Side-chain edits in an antibody Fv against an Oscillospiraceae HPr domain

The target is an HPr domain-containing protein from Oscillospiraceae, and the sequence here may cover just one domain of it. The site is a patch of helices and adjoining loops that mixes hydrophobic and charged side chains.

Target sequence: MIQKTFTLHSQYGFHLRPAQVMVETMTPFASDIHIQTGNDSEADAKSLLGLMSLGLADRQSVQVEISGSDEAEAMSAMEQLFQTNFGE

Starting Fv: VH: QVQLVQSGAEVKKPGSSVKVSCKASGGYSSVDSISWVRQAPGQGLEYLGWIEALKDITKYNEKFKGRVTITADKSTSTAYMELSSLRSEDTAVYYCARLAVDEETNLILQYWGQGTMVTVSS VL: DVVMTQSPLSLPVTLGQPASISCRSSQSLVSGVGNTFLYWFQQRPGQSPRRLIYKVSNRDSGVPDRFSGSGSGTDFTLKISRVEAEDVGVYYCMQDIQLPWTFGQGTKLEIK

This is the structural model for those sequences.
Amino acid sequence: MIQKTFTLHSQYGFHLRPAQVMVETMTPFASDIHIQTGNDSEADAKSLLGLMSLGLADRQSVQVEISGSDEAEAMSAMEQLFQTNFGE
Amino acid sequence: QVQLVQSGAEVKKPGSSVKVSCKASGGYSSVDSISWVRQAPGQGLEYLGWIEALKDITKYNEKFKGRVTITADKSTSTAYMELSSLRSEDTAVYYCARLAVDEETNLILQYWGQGTMVTVSS
Amino acid sequence: DVVMTQSPLSLPVTLGQPASISCRSSQSLVSGVGNTFLYWFQQRPGQSPRRLIYKVSNRDSGVPDRFSGSGSGTDFTLKISRVEAEDVGVYYCMQDIQLPWTFGQGTKLEIK
């Protein structure tokens, strides 16, 4: 199990486009991947509805937790998504 | 089956404003996105803007530069588009379109309203 | 803005024959993570638009398999393998890689 905190840099928050990109990037991994906002809000990174429902805002910190056989590769891909701002 | 019902046709004078409503018959989910598109008689589709109703986030086509306002009322599941300073070129059918996420398939479903004819004439 | 250019703008087709519509974008529709944001819409006479194809080649639910999409980068094609009477209408390509989302001019398909 690997955990890492990221900061979202998106003028429009975590709207439909970055949510789609995360789902499509993370779905091929076997690991369980969870996004948490610090309160009671959490979502499966492979669930488009779940991600959209988090209500992530610009500059909000999020905690990512990944558990599974490919957790290291999944976290590397997650780091790349945040570094590239979900290809935006 | 989800239906989007728009307000009825309107005839307006140049310089006035129009506000078109779009209500979802099953309600809007908190994550729905509502887009507005128009079509002048005999012409193609033109995007006006959208809103993510939960976040009150809007984005507009710069062509309409301060003339268009898009809002949503979560309590009535109704989205609105207001176009001000009307000109004859604004005569068109105005459509709302809803993007909804299907949880089981992760697909984005798209629904369209029936359209609202707005005629701008003196 | 991303300019979407369709050809032909008018497409008369004999019933039962294939039809092909081209769409070209002024810039790549491929995101930084490899997804391609190109869509096809159908508008039958007197009706609201309906999405047929999302992300280049994926048919929406209820769309007949005689409709197919293909292409990459900036060049895309919608094909109808055998045109039926119900296929009459105007077809639009659309991009949502960047705002504002833009449509092609439309291709009017008619049975001749």
């Amino acid at each position: 199990m690997i955990q890492k905190t990221f900061t979202l840099h998106s003028q429009y928050g975590f709207h439909l486009r970055p949510a789609q990109v995360m789902v499509e990037t993370m779905t091929p991994f076997a690991s369980d991947i969870h996004i948490q906002t610090g309160n009671d809000s959490e979502a499966d990174a492979k669930s488009l509805l779940g991600l959209m429902s988090l209500g992530l805002a610009d500059r909000q910190s999020v905690q990512v937790e990944i558990s599974g056989s490919d957790e290291a590769e999944a976290m590397s891909a997650m780091e790349q998504l945040f570094q590239t701002n979900f290809g935006e | 089956q989800v239906q989007l019902v728009q307000s009825g046709a309107e005839v307006k004078k140049p310089g006035s404003s129009v506000k078109v409503s779009c209500k979802a018959s099953g309600g809007y989910s908190s994550v729905d996105s509502i887009s507005w598109v128009r079509q002048a008689p005999g012409q193609g589709l033109e995007y006006l803007g959208w809103i993510e109703a939960l976040k009150d986030i809007t984005k507009y086509n710069e062509k309409f530069k301060g003339r268009v306002t898009i809002t949503a009322d979560k309590s009535t599941s109704t989205a609105y588009m207001e176009l001000s300073s009307l000109r004859s070129e604004d005569t068109a059918v105005y459509y709302c379109a809803r993007l909804a996420v299907d949880e089981e398939t992760n697909l984005i479903l798209q629904y369209w309203g029936q359209g609202t004819m707005v005629t701008v004439s003196s | 803005d991303v300019v979407m250019t369709q050809s032909p703008l008018s497409l008369p087709v004999t019933l039962g024959q294939p039809a092909s519509i081209s769409c070209r974008s002024s810039q790549s529709l491929v995101s930084g993570v490899g997804n391609t944001f190109l869509y096809w819409f159908q508008q039958r006479p007197g009706q609201s638009p309906r999405r047929l194809i999302y992300k280049v080649s994926n048919r929406d639910s209820g769309v007949p398999d005689r409709f197919s999409g293909s292409g990459s980068g900036t060049d895309f094609t919608l094909k109808i393998s055998r045109v039926e009477a119900e296929d009459v209408g105007v077809y639009y390509c659309m991009q949502d890689i960047q705002l504002p989302w833009t449509f092609g001019q439309g291709t009017k398909l008619e049975i001749k």

All structures and effects on binding here are computed predictions, not measurements. Numbering is sequential along each chain and follows no antibody scheme. Binder residues carry VH or VL, and residues without a chain label belong to the target.

In the starting model, CDR-H3 lies against Leu16, Gln20, Leu48 and Leu49, CDR-H2 meets Tyr12, and VH Val31 touches Met52. The VL loops face Arg17, Val21 and Glu24. Each variant is made from and compared with the working design, meaning the best so far.

1. VH Ile57Val/VH Asn106His/VL Asn35Asp ranks worse than the start. Originally, VH Ile57 rests on Tyr12, VH Asn106 hydrogen-bonds to the backbone of Lys46 and Leu48, and VL Asn35 hydrogen-bonds to Glu24. The variant has no reliable pose. Valine offers less surface, histidine changes the hydrogen-bond geometry, and aspartate could repel Glu24, but these effects cannot be separated.

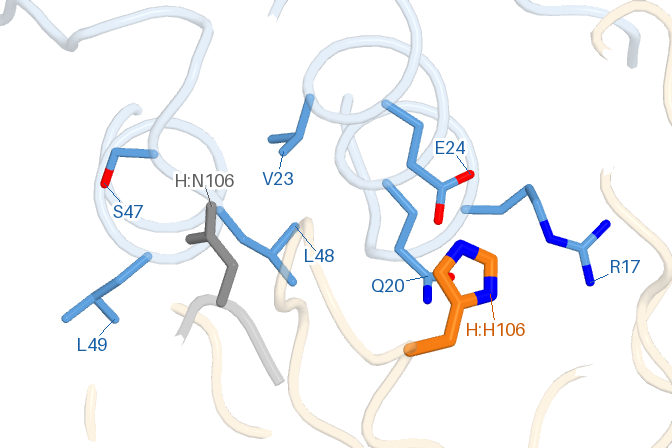
VH Asn106His overlaid on the earlier pose near Ser47, Leu48 and Leu49, with the old side chain gray, the new one orange and target residues blue. Each close-up shows one of several predicted models, with close polar atoms joined by dashes; the text counts only contacts that most of the models share.

2. VH Glu52Met is expected to reduce affinity. This CDR-H2 glutamate only grazes His15, Leu16 and Met52, yet with methionine the Fv cannot be placed confidently. Such light contacts do not explain the loss.

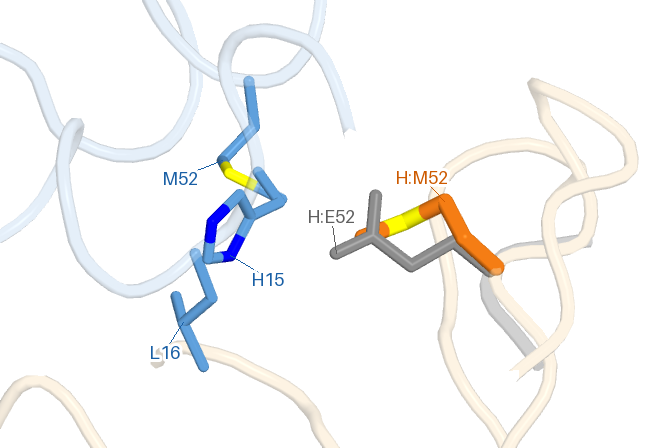
VH Glu52Met overlaid on the earlier pose, with His15, Leu16 and Met52.

3. VH Ile57Thr also ranks worse, so the start remains the working design. Isoleucine lays a hydrocarbon surface against Tyr12. Threonine keeps the branching but is shorter and more polar, which probably suits the aromatic ring less, although the new pose is too uncertain to show this.

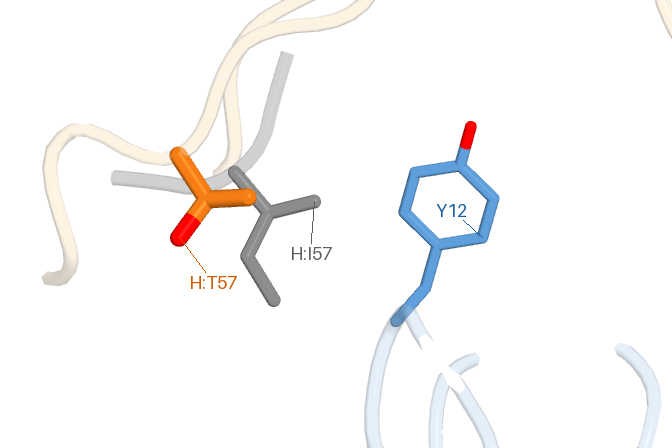
VH Ile57Thr overlaid on the earlier pose beside Tyr12.

4. VL Pro100Ile ranks far better and becomes the working design. Neither residue at this CDR-L3 position has a steady target contact, but the neighbouring VL Leu99 now packs against Tyr12 and His15. Proline restricts the backbone, so replacing it may let the loop present that leucine more favorably.

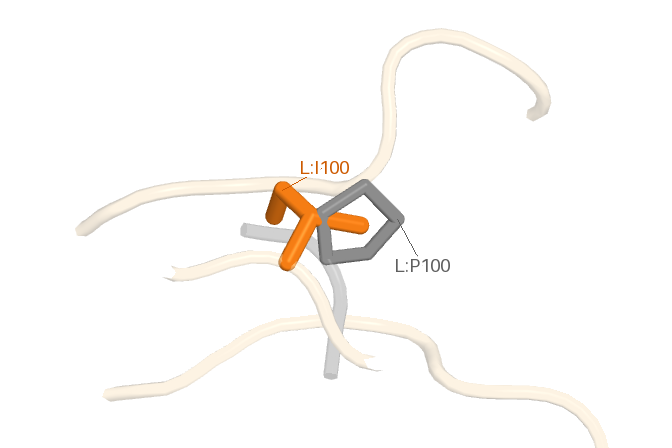
VL Pro100Ile, with no target residue close enough to be drawn.

5. With VL Leu99Thr, the design ranks far worse. Leucine spans Tyr12, His15 and Arg17, whereas threonine keeps only His15. In CDR-L1, VL Ser31 gains contact with Gly87 while VL Val33 loses Val21. A short polar side chain seems unable to cover the two rings and the arginine together.

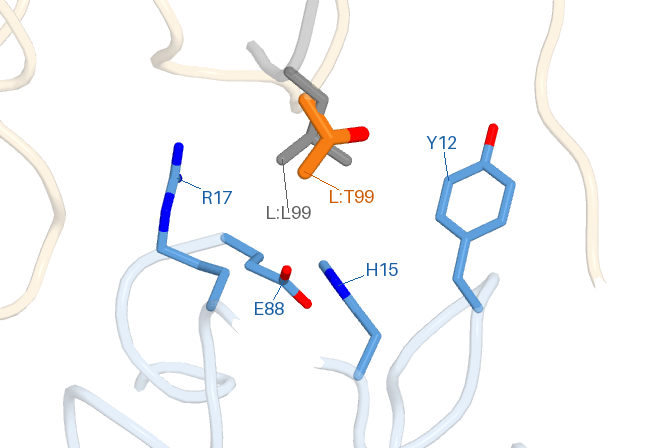
VL Leu99Thr among Tyr12, His15, Arg17 and Glu88.

6. VH Ile108Met is expected to reduce affinity. In the working design, this CDR-H3 isoleucine touches Leu16 and Gln20, and methionine retains only Leu16. Both side chains are hydrophobic, so the difference probably lies in shape, with a compact branched residue fitting the helix better than a flexible linear one.

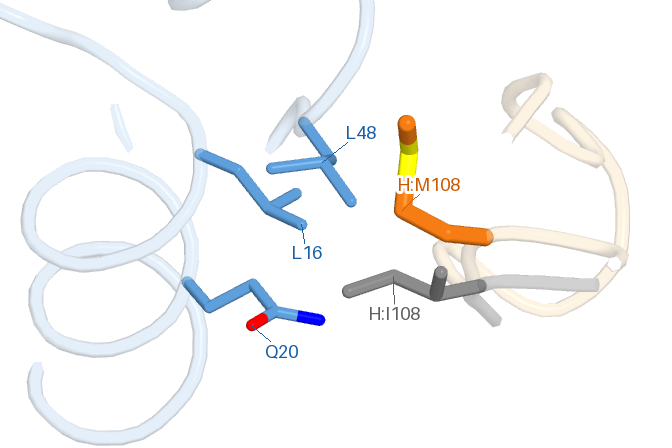
VH Ile108Met with Leu16, Gln20 and Leu48.

7. VL Ser31Arg ranks far worse. The CDR-L1 serine just brushes Gly87, near the target's C-terminus, and the arginine variant gives no dependable pose. There may be too little room for a long charged side chain here.

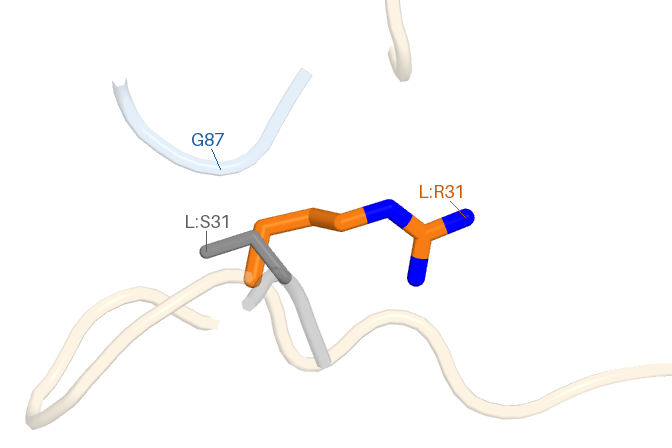
VL Ser31Arg overlaid on the earlier pose beside Gly87.

8. VL Leu99Ala is expected to reduce affinity sharply. The leucine's packing against Tyr12, His15 and Arg17 shrinks to a marginal touch on Arg17. Alanine adds no polar group, which suggests that lost reach and surface are the problem it shares with threonine.

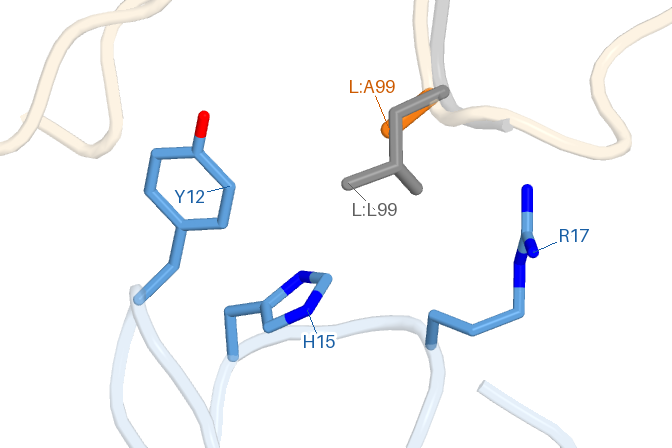
VL Leu99Ala with Tyr12, His15 and Arg17.

9. VL Val33Lys ranks far worse. This CDR-L1 valine nestles against Val21, Phe86 and Gly87, a largely nonpolar patch. No trustworthy pose emerges with lysine, plausibly because its charge would have to shed water without finding a partner.

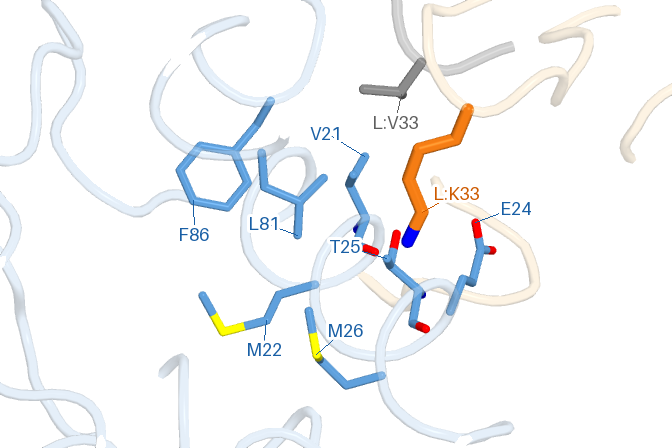
VL Val33Lys overlaid on the earlier pose near Val21, Glu24, Leu81 and Phe86.

10. VL Phe37Tyr is expected to enhance affinity and is carried forward. Both rings lie against Arg17, and aromatic faces generally suit arginine's flat, positively charged end. The added hydroxyl makes no identified hydrogen bond to the target, so the contacts leave the gain unexplained.

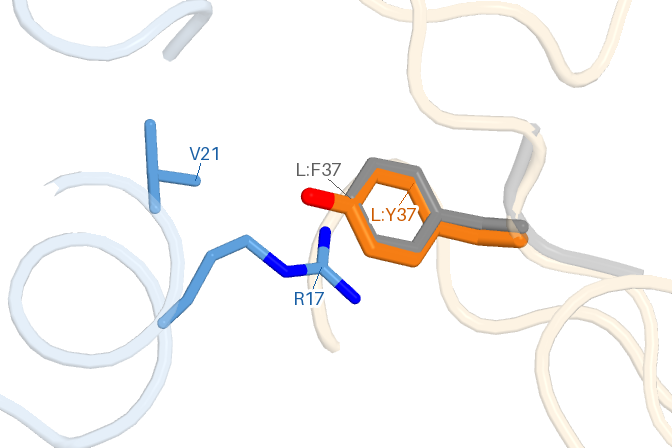
VL Phe37Tyr beside Arg17 and Val21.

11. For VL Val33Gln, the ranking is far worse. Valine again sits on Val21, Phe86 and Gly87, while the variant's placement is uncertain. Glutamine is neutral, so charge alone cannot account for both losses at this position. It shares length and polarity with lysine, and the patch appears to prefer something small and hydrophobic.

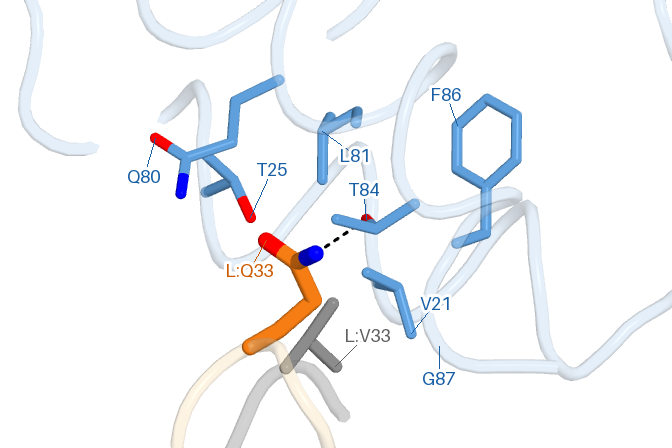
VL Val33Gln near Val21, Thr84, Phe86 and Gly87.

12. VH Ser30Val/VH Lys55Leu/VH Leu99Asp ranks better, and all three edits enter the working design. VH position 30 has no stable target contact before or after. In CDR-H2, VH Leu55 keeps the lysine's contact with Gly55 and adds His15, while the adjacent VH Leu54 picks up Ser53. In CDR-H3, VH Asp99 only skims Leu16, where the leucine had packed. Better CDR-H2 packing may outweigh that loss, but no edit can be credited individually.

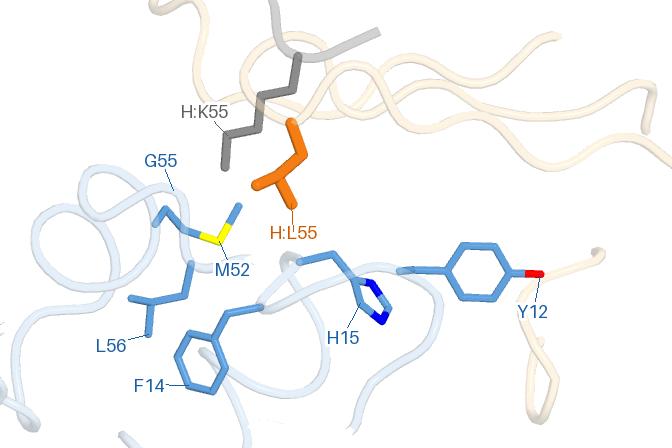
VH Lys55Leu near His15, Met52, Gly55 and Leu56.

13. VH Leu107Thr leaves the ranking about the same and is not kept. The CDR-H3 leucine has no persistent target contact, and threonine scarcely reaches Leu48. VH Trp50 gains contact with His15 and VH Leu54 with Gly55, to no evident benefit. This side chain seems peripheral, even though both its neighbours engage the target.

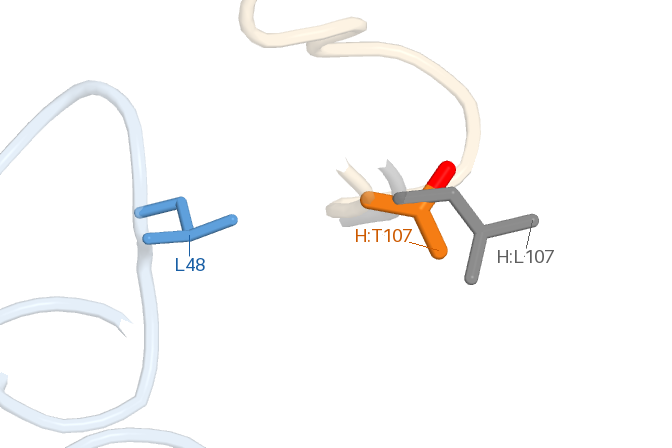
VH Leu107Thr beside Leu48.

14. VH Glu52Tyr/VH Leu55Glu/VL Gly32Tyr ranks about level with the working design, which stays. By now VH Glu52 packs against His15 and hydrogen-bonds to the Leu16 backbone. Tyrosine bonds to the Phe14 backbone instead and touches Phe14, His15 and Met52. VH Glu55 trades the leucine's packing on His15 and Gly55 for glancing contacts, and VL position 32 hardly meets Gly87 either way. VH Trp50 gains His15, but VH Leu54 leaves Ser53 and VH Lys59 loses its hydrogen bond to Tyr12. Gains and losses may cancel.

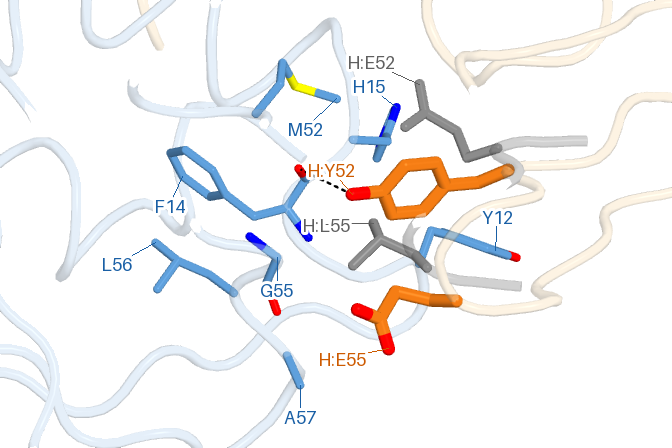
VH Glu52Tyr/VH Leu55Glu near Phe14, His15, Met52 and Gly55.

15. VL Asp96Ser is expected to reduce affinity greatly. The CDR-L3 aspartate holds Arg17 through a salt bridge and a backbone hydrogen bond. Serine keeps the backbone bond but replaces the salt bridge with an ordinary hydrogen bond. The pose shifts: VH Glu52 loses its packing on His15, and VH Val101 and VH Glu103 leave Leu49, although VH Leu54 gains Met52. The charge pair apparently helps position the whole Fv.

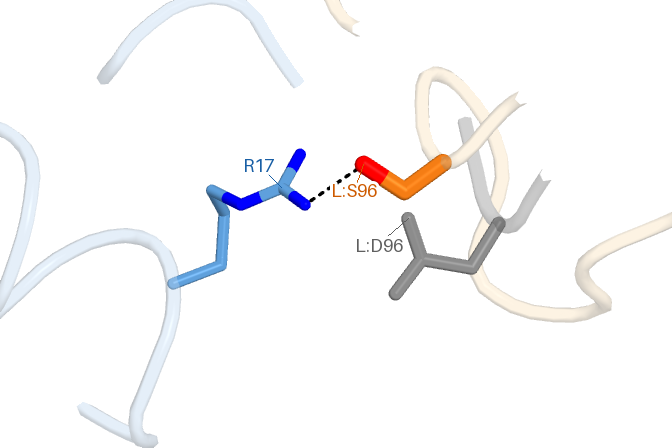
VL Asp96Ser beside Arg17.

16. VH Ser29Phe ranks better and is adopted. The CDR-H1 serine lightly touches Leu49, while phenylalanine has no consistent target contact. Instead, the adjacent VH Tyr28 now packs against Leu49. VH Leu55 also exchanges His15 for Ala57, and VH Leu54 loses Ser53. The benefit looks indirect, perhaps through a reshaped CDR-H1.

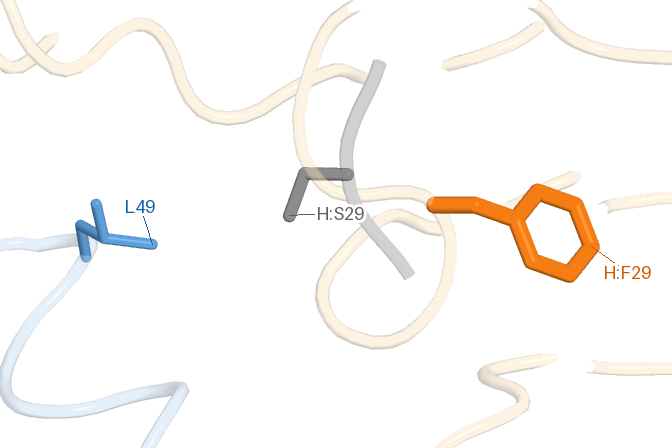
VH Ser29Phe with Leu49.

17. VL Tyr37Phe makes little difference to the ranking, and tyrosine stays. Either ring rests against Arg17. This reverses the edit in variant 10 without a clear penalty, so any advantage from the hydroxyl seems to depend on the surrounding design.

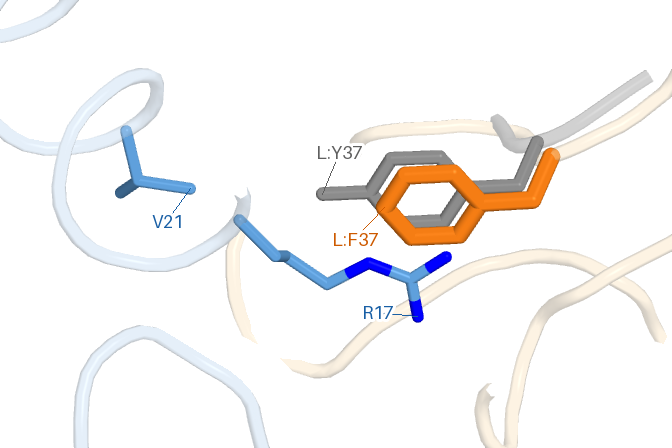
VL Tyr37Phe beside Arg17 and Val21.

18. VH Tyr28His/VH Lys59Ile/VL Leu99Lys ranks worse. VH His28 still meets Leu49, and VH Ile59 still touches Tyr12 but cannot make the lysine's hydrogen bond. VL Lys99 keeps Tyr12 while giving up His15 and Arg17. VH Trp50 also loses Tyr12, and VH Leu55 loses Ala57. The result fits the other replacements of VL Leu99, though any of the three edits could contribute.

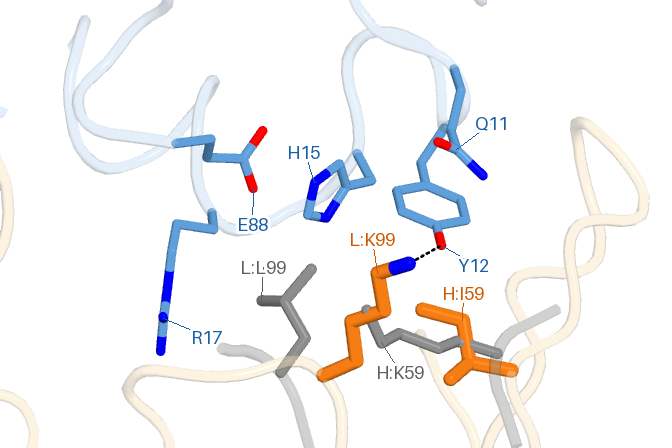
VL Leu99Lys/VH Lys59Ile near Tyr12, His15 and Arg17.

The best design overall is variant 16, which ranks far better than the start and has a confidently predicted interface. It carries VH Ser29Phe/Ser30Val/Lys55Leu/Leu99Asp and VL Phe37Tyr/Pro100Ile.

Final Fv: VH: QVQLVQSGAEVKKPGSSVKVSCKASGGYFVVDSISWVRQAPGQGLEYLGWIEALLDITKYNEKFKGRVTITADKSTSTAYMELSSLRSEDTAVYYCARDAVDEETNLILQYWGQGTMVTVSS VL: DVVMTQSPLSLPVTLGQPASISCRSSQSLVSGVGNTYLYWFQQRPGQSPRRLIYKVSNRDSGVPDRFSGSGSGTDFTLKISRVEAEDVGVYYCMQDIQLIWTFGQGTKLEIK

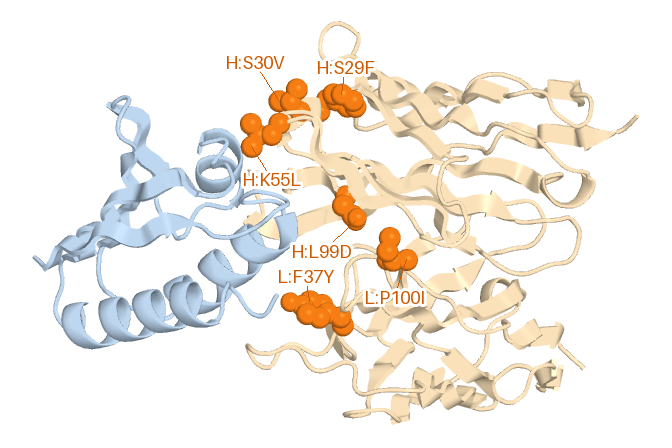
The whole final complex, with the target pale blue, the binder pale orange and side chains that differ from the start as orange spheres.

On the VL side, the predictions favor surrounding Arg17 with a negative charge at VL Asp96, an aromatic ring at VL position 37, and a leucine at VL position 99 that also reaches Tyr12 and His15. They favor the small hydrophobic VL Val33 against Val21 and Phe86. The best design also retains VL Asn35 and VL Lys55 as polar partners for Glu24.

On the VH side, they favor branched hydrophobic residues at VH Ile57, against Tyr12, and VH Ile108, against Leu16 and Gln20. The model also has hydrogen bonds from VH Glu52, VH Lys59 and VH Asn106, and packing around Leu49 from VH Tyr28, VH Val101 and VH Glu103, though most of these are not tested alone. VL Ile100 and VH Phe29 are favored without steady contacts of their own, probably because they position their neighbours.

The predictions argue against long polar residues at VL position 33, arginine at VL 31, short side chains at VL 99, proline at VL 100 and losing the charge at VL 96. Methionine at VH 52 or VH 108 and threonine at VH 57 carry smaller but clear predicted costs.